# Fitting a nanobody to a bacteriocin immunity protein

The binder in this run covers a mostly helical face of an *Enterococcus* bacteriocin immunity protein. The surface combines a hydrophobic patch with acidic and basic side chains. The binder is a 122-residue nanobody, with three binding loops called CDR1, CDR2 and CDR3.

Target sequence: MEDKKEKLFDLIANAYNSKSYNNVEVKEGFLQDAKKIREDKPYPEIIISVYKHLSKLKAEERININEIKYLMEFIKEDYTKLSAKELRKYDIGHGAMSMPYIF

Starting nanobody: QVQLQESGGGSVQAGGSLTLSCAASGYTSSIWAMGWFRQAPGKENEGVAAILVRFGDTTYADSVKGRFTISRDNAKDTVYLRMNSLKPEDTAIYYCASETRTKSTRGEFDYWGQGTQVTVSS

Structure prediction before any mutation:
């Protein structure tokens, strides 16, 4: 789990610093995700938050930007394994996505 | 295995300015944050400023907000502390420190520089 958080932090930082897109809201979201890792928040909470920020990007950005693709690929397996209970527990705002649509 | 090298300390009149530098070397990819701490004679160590080096997000002690600015050089593993409007009470030994991805309690900095003296005279 600690090893995954370290790799996730690096991938989030790379996505934050990518010059291939310019979405201030999403980049601010990635900064908050990195802070969750530093605060040692539960891994499900972190990847649900990362997913929500990724879902705000344009589809072409998710497909064509390497830093975004690497981040999505890293969390995909773990996100798709989340239980409905975990999704409801950590969802902030409208409805958790129990079936991921960006993967 | 992080080494920190401070520079830029010295003496200045009240109202003056100084810029401190801290260069990190070794396993710098493990660094999440870098910060500046200070210790005046007879006082406890005090956090001054910190930066998430990969993101640029900054935090300041209330006593220095608006006067001090922490920044990083993206191409170098170096952070700076620009100190303006210096007061005699800013006189202290200033230490650079880093927080790495190792297991530590929140807010713990695990690698420290040697310290550099800043003296602000009336």
């Amino acid at each position: 789990m600690e090893d995954k958080k370290e790799k996730l932090f690096d991938l989030i930082a790379n996505a934050y610093n990518s010059k291939s897109y310019n979405n201030v809201e999403v980049k601010e979201g990635f900064l908050q995700d990195a802070k969750k890792i530093r605060e040692d928040k539960p891994y499900p909470e972190i990847i649900i938050s990362v997913y929500k920020h990724l879902s705000k990007l344009k589809a072409e950005e998710r497909i064509n930007i390497n830093e975004i693709k690497y981040l999505m690929e890293f969390i995909k397996e773990d996100y798709t394994k989340l239980s409905a209970k975990e999704l409801r527990k950590y969802d902030i705002g409208h409805g958790a996505m129990s079936m991921p649509y960006i993967f | 295995q992080v080494q920190l090298q401070e520079s830029g300390g010295g003496s200045v009149q009240a109202g003056g300015s100084l810029t401190l530098s801290c260069a990190a070397s070794g396993y710098t990819s493990s660094i999440w944050a870098m910060g500046w701490f200070r210790q005046a004679p007879g006082k406890e160590n005090e956090g001054v400023a910190a930066i998430l080096v990969r993101f640029g997000d900054t935090t300041y002690a209330d006593s220095v907000k608006g006067r001090f600015t922490i920044s990083r050089d993206n191409a170098k593993d170096t952070v700076y502390l620009r100190m303006n409007s210096l007061k005699p009470e800013d006189t202290a030994i200033y230490y650079c420190a880093s927080e790495t991805r190792t297991k530590s309690t929140r807010g713990e900095f695990d690698y420290w520089g040697q310290g550099t003296q800043v003296t602000v005279s009336s």

Residues are numbered sequentially along each chain, without an antibody numbering scheme. All structures and binding outcomes here are computed, and none is measured.

At the start, the binder's F55 lies on the target's F9, I12, A13, Y16, L31 and A34. Its CDR2 neighbours R54 and D57 form salt bridges with target D10 and K35, while E99 in CDR3 pairs with target R38. Each step makes replacements in the reference, the best design so far.

## 1. Would L52F be predicted to give a firmer hold on the target?

No, about as firm as before. The binder's L52, in CDR2, rests against target K35 and R38. Phenylalanine keeps both and also reaches target F9, L31 and A34, but the wider contact brings no clear gain. The starting design remains the reference.

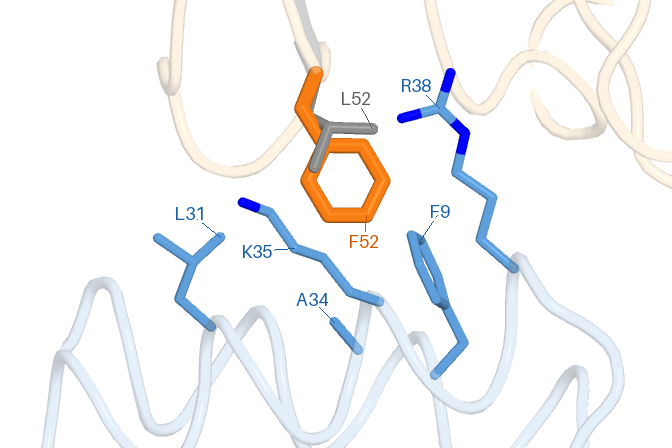
L52F beside target F9, L31, A34, K35 and R38, with the old side chain gray, the new one orange and target residues blue. Throughout, dashed lines are the polar contacts of just the one model drawn; only those that persist from model to model count as bonds in the text.

## 2. Is T102S+S104Y a predicted upgrade over the reference?

No, it's a sideways move, and it is set aside. Neither CDR3 position touches the target consistently, before or after. Nearby, binder K103 meets target E2, and binder R106 meets target R38 while approaching the like-charged K5.

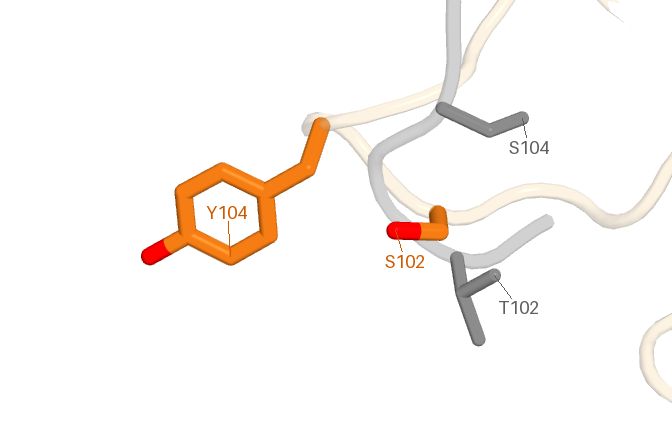
T102S+S104Y, with no target residue close enough to draw.

## 3. Is R54D+R101K expected to enhance or reduce affinity?

It is expected to reduce it sharply, and the model cannot place the variant reliably. In the reference, binder R54 pairs with target D10, rests on A13 and hydrogen-bonds to N14 and N17, while binder R101 lies against target E6. Aspartate would put a negative charge near D10, a plausible cause, though the two replacements are not separated here.

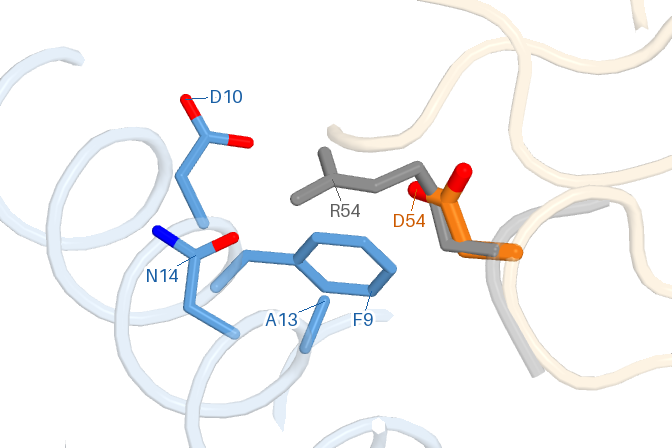
R54D with target F9, D10, A13 and N14.

## 4. Does L52Q+K103R raise, lower or preserve predicted binding?

It lowers it greatly, leaving no dependable docking arrangement. Binder K103 has no stable contact to lose, whereas glutamine brings a polar group to the edge of the hydrophobic patch. That may be costly, but either replacement could contribute.

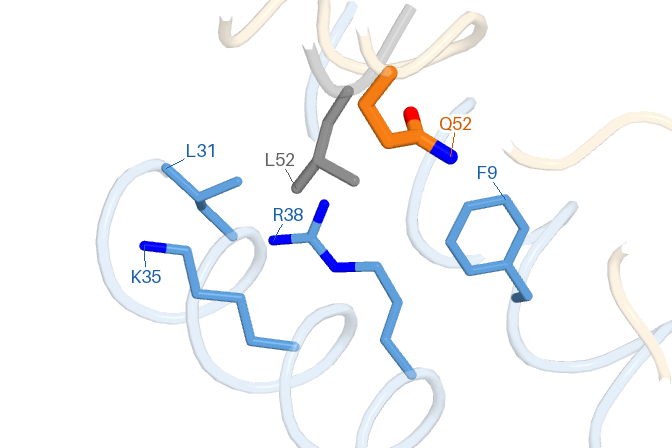
L52Q with target F9, L31, K35 and R38.

## 5. Is L52E neutral for predicted binding?

No, it's severely detrimental, and the model finds no convincing complex. Glutamate might seem a natural partner for target K35 and R38. However, leucine probably meets their hydrocarbon stems, and burying a charge there may cost more than pairing returns.

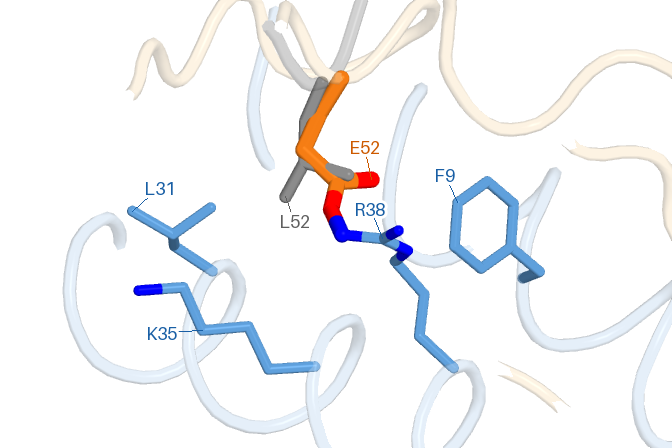
L52E with target F9, L31, K35 and R38.

## 6. Would L52F+D57L make the modelled grip firmer?

No, far less firm, with no trustworthy placement. L52F alone is neutral, which points to D57L or to the combination. Binder D57 touches target L31 and pairs with K35, and leucine cannot supply that negative charge.

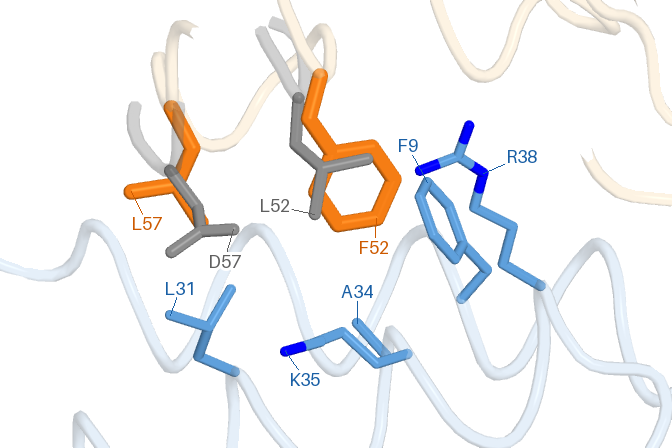
L52F+D57L with target F9, L31, A34, K35 and R38.

## 7. Is L52V+R101I an upgrade in predicted binding?

No, it's a sideways move, so the reference stays. The shorter valine loses consistent contact, while isoleucine keeps target E6 and adds F9. Binder T102 and R106 pick up target E6 and R38, respectively, but binder F55 loses target I12, and binder D57 leaves target L31 and K35. Gains may offset losses, and the K35 salt bridge appears dispensable in this setting.

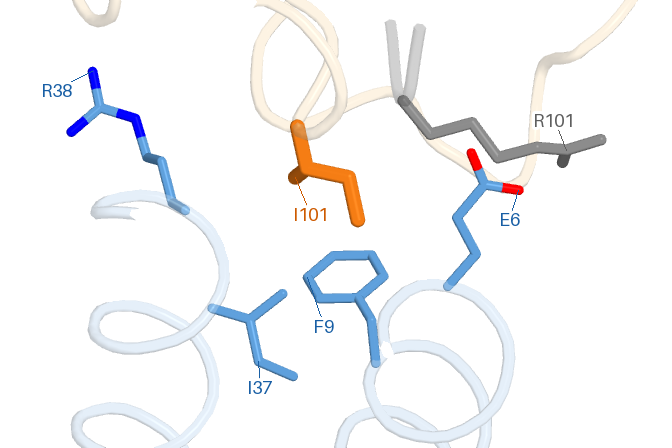
R101I with target E6, F9, I37 and R38.

## 8. Should we expect R54K+D57Q to enhance or reduce affinity?

We should expect a reduction. Lysine retains the salt bridge to target D10 and the backbone hydrogen bond with N17, but loses A13 and N14. Glutamine still touches target L31 but has no charge to pair with K35. Either loss could matter.

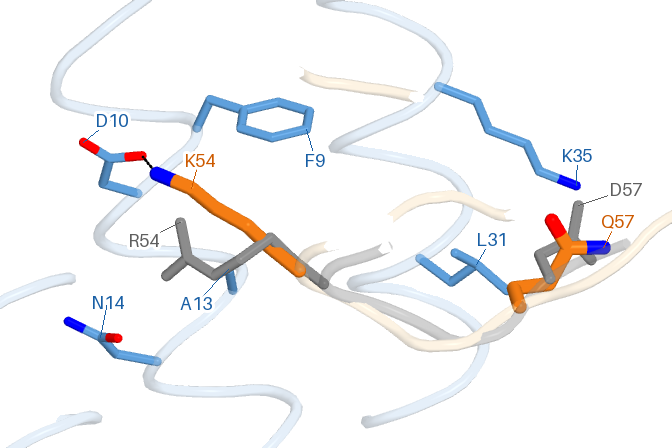
R54K+D57Q with target F9, D10, A13, N14, L31 and K35.

## 9. Does E108R raise, lower or preserve computed binding?

It raises it, and this variant becomes the reference. Neither side chain at this CDR3 position touches the target consistently, so direct contacts don't explain the gain. A more positive loop may suit the target's acidic E2, D3, E6 and D10 from a distance.

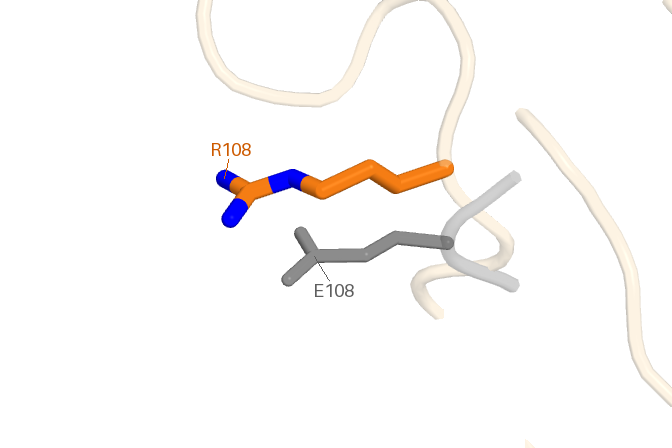
E108R, with no target residue within drawing range.

## 10. Is D57S+R106N a neutral change in the model?

No, it's detrimental to predicted binding. Serine gives up the salt bridge to target K35 and only grazes L31, while binder position 106 has no stable contact either way. The nanobody shifts: its W32 trades target I37 for K35, its R101 gains target F9, and its F55 loses target I12. Losing the aspartate's pairing may contribute, though a positive charge also leaves CDR3.

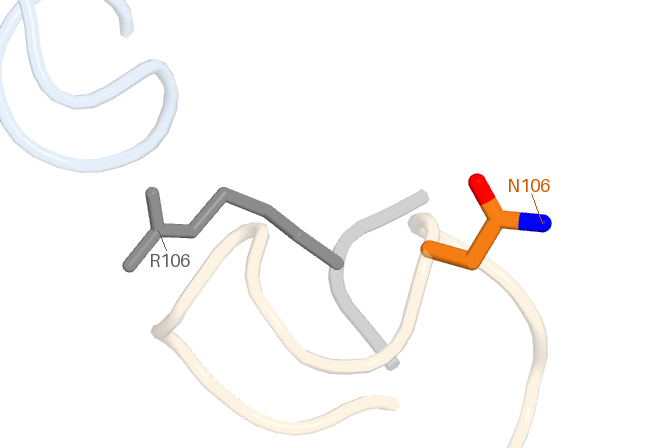
R106N, with the old binder laid onto the new pose and no target residue near enough to draw.

## 11. Would L52P+K103R be expected to hold the target more firmly?

No, much less firmly, and its position on the target becomes uncertain. In this reference, binder L52 only brushes the target, and binder K103 rests against target E2. Proline could distort the CDR2 backbone, but K103R also appears in step 4 and is never tested alone.

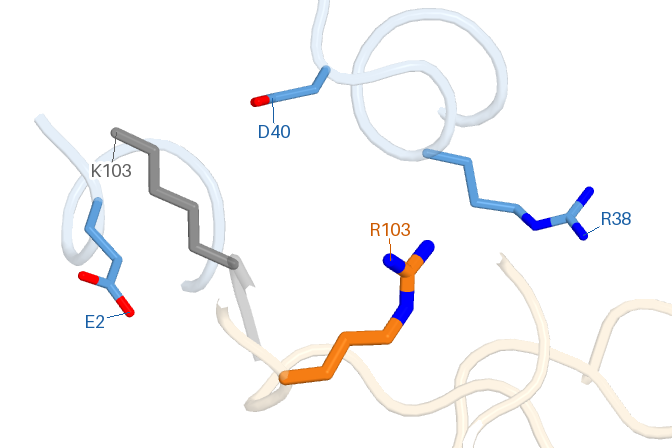
K103R near target E2, R38 and D40, with the variant laid onto the earlier design's pose.

## 12. Is R101K a predicted upgrade?

No, it's a sideways move and is not kept. Like the reference's arginine, lysine lies against target E6 and pairs with D10. Binder R106 gains a salt bridge to target D3 as binder R54 loses its own to D10. This tolerance makes R54D the likelier cause in step 3.

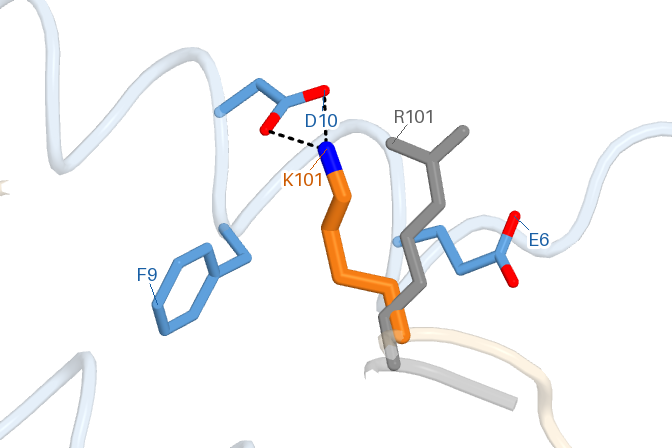
R101K with target E6, F9 and D10.

## 13. Is F55M+E99F expected to enhance or reduce affinity?

A steep reduction is expected, with no credible complex. Methionine replaces the binder's ring on the hydrophobic patch, and phenylalanine removes the charge that pairs with target R38. With both sites disturbed, their shares of the loss are unknown.

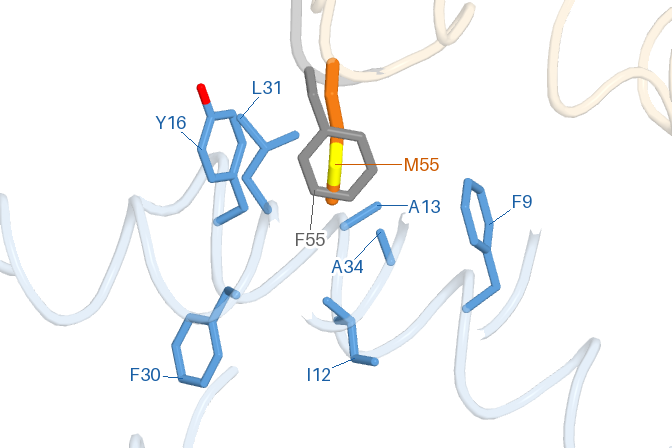
F55M with target F9, I12, A13, Y16, F30, L31 and A34.

## 14. Does L52K+R101T raise, lower or preserve modelled binding?

It lowers it drastically, and the model cannot settle on a placement. Threonine cannot keep the salt bridge to target D10, while lysine adds positive charge near target K35 and R38. Since step 7 tolerates an uncharged binder residue 101, L52K is the stronger suspect.

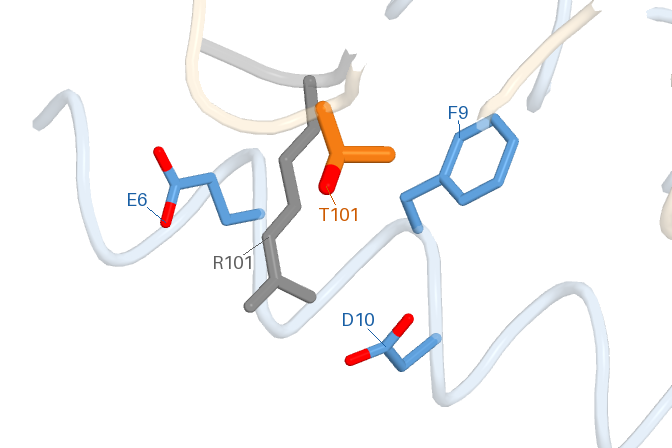
R101T near target E6, F9 and D10, with the variant laid onto the earlier design's pose.

## 15. Is W32P+L52F neutral for predicted binding?

No, it's detrimental. The binder's W32, in CDR1, covers target F9, I37 and R38, whereas proline hardly reaches F9. Phenylalanine makes the same contacts as in neutral step 1, so the lost tryptophan surface or a constrained backbone probably explains the decline.

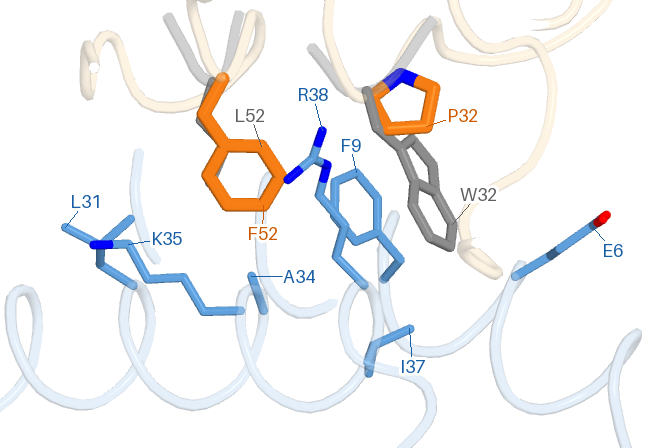
W32P+L52F with target E6, F9, L31, A34, K35, I37 and R38.

## 16. Would W32R+T102S give a firmer predicted hold?

Yes, firmer, and both replacements join E108R in the reference. Arginine gives up target I37 but still lies on F9 and R38, and it adds a salt bridge to E6. Serine makes a backbone hydrogen bond with E6, which threonine only skims.

Binder R101 now pairs with target E2, and binder R106 with target D3 and E6, although binder R54 loses target D10. Better charge matching probably helps, but neither replacement can take sole credit.

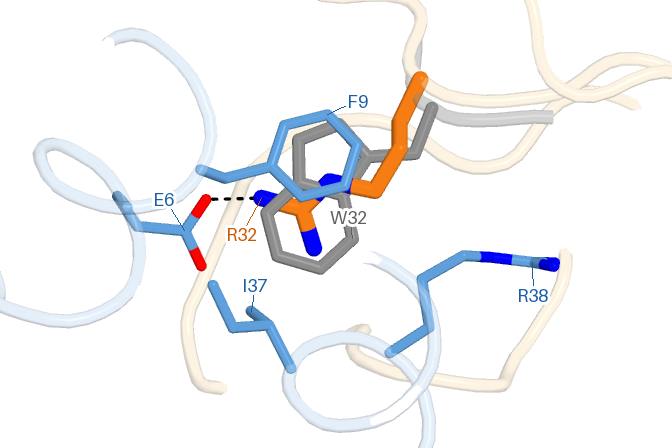
W32R with target E6, F9, I37 and R38.

## 17. Is E99Q+R106S an upgrade in computed binding?

No, it's a large downgrade. Glutamine reduces the salt bridge with target R38 to a hydrogen bond and packing. Binder R106 pairs with target D3, E6 and D40 and touches K5 and I37, while serine just brushes D40. Binder R101 also loses its bridge to target D10. Binder L52 gains target F9, apparently too little to offset the lost charge pairs.

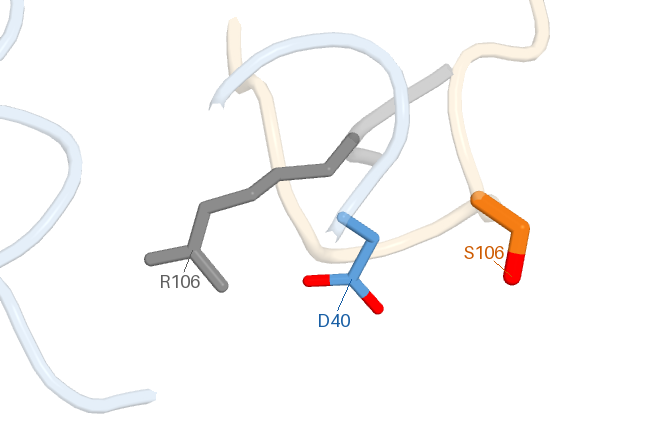
R106S with target D40, with the old binder laid onto the new pose.

## 18. Is T100R+T105S expected to enhance or reduce affinity?

It is expected to enhance it, and both replacements enter the reference. Neither CDR3 position makes lasting contact before or after, so the contacts offer no explanation. Extra positive charge or a change in loop shape may be responsible.

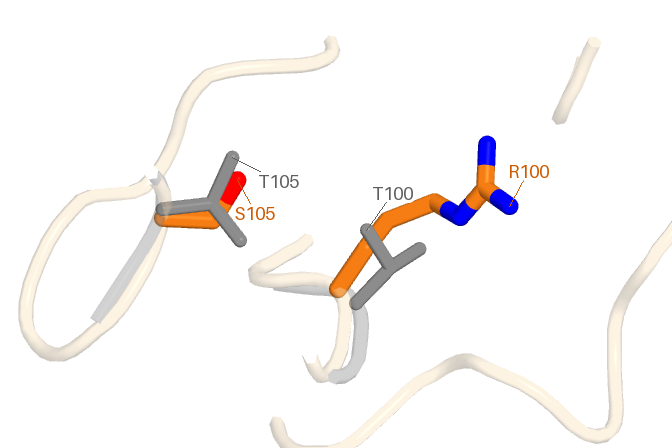
T100R+T105S, with no target residue close enough to show.

## 19. Does F55M+S102Y raise, lower or preserve predicted binding?

It lowers it heavily, so the reference stands. Methionine keeps target A13, Y16, L31 and A34 but loses F9 and I12, while tyrosine rests against target E6. Binder R54 regains target D10, but binder R101 loses target E2 and binder R106 loses target I37. A less well filled hydrophobic patch would fit step 13 too, although F55M is never isolated.

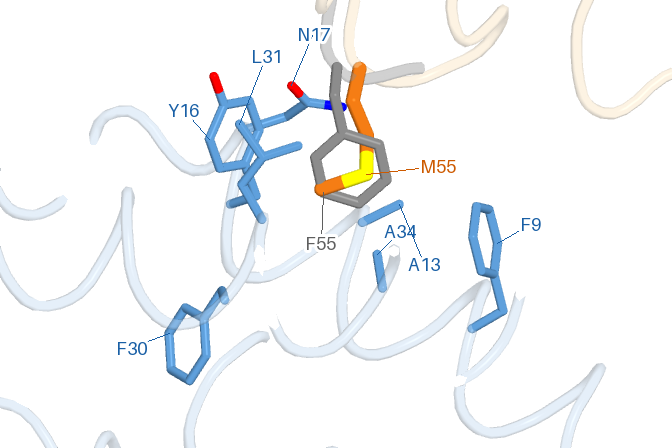
F55M with target F9, A13, Y16, N17, F30, L31 and A34.

## What this target wants from a binder

The best design comes from step 18 and carries W32R+T100R+T102S+T105S+E108R. Its interface is modelled with confidence, and its predicted binding is far better than the starting design's.

Final nanobody: QVQLQESGGGSVQAGGSLTLSCAASGYTSSIRAMGWFRQAPGKENEGVAAILVRFGDTTYADSVKGRFTISRDNAKDTVYLRMNSLKPEDTAIYYCASERRSKSSRGRFDYWGQGTQVTVSS

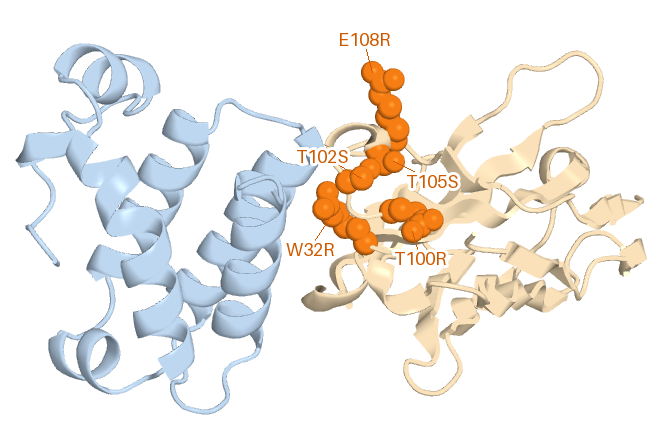
The final complex, with the target pale blue, the binder pale orange and side chains that differ from the start as orange spheres.

The predictions favor keeping CDR2 intact. The binder's aromatic F55 fills the hydrophobic patch, its R54 reaches target A13, N14 and N17, and its acidic D57 meets target K35. Binder position 52 suits a hydrophobic side chain, with no advantage seen beyond leucine.

They also favor positive side chains facing the target's acidic residues: binder R32 at target E6, binder R101 at target E2 and D10, and binder R106 at target D3, E6 and D40. Lysine is tolerated at 101, and the arginines at 100 and 108 may help indirectly. Target R38 calls for the opposite charge, supplied by binder E99, and also shares a backbone hydrogen bond with binder G107.

The changes to avoid in the binder are polar or charged residues at 52, proline at 32 or 52, an acid at 54, loss of the ring at 55, and removal of the charges at 57, 99 and 106. Apart from L52E, these warnings rest on paired replacements, so each is an inference.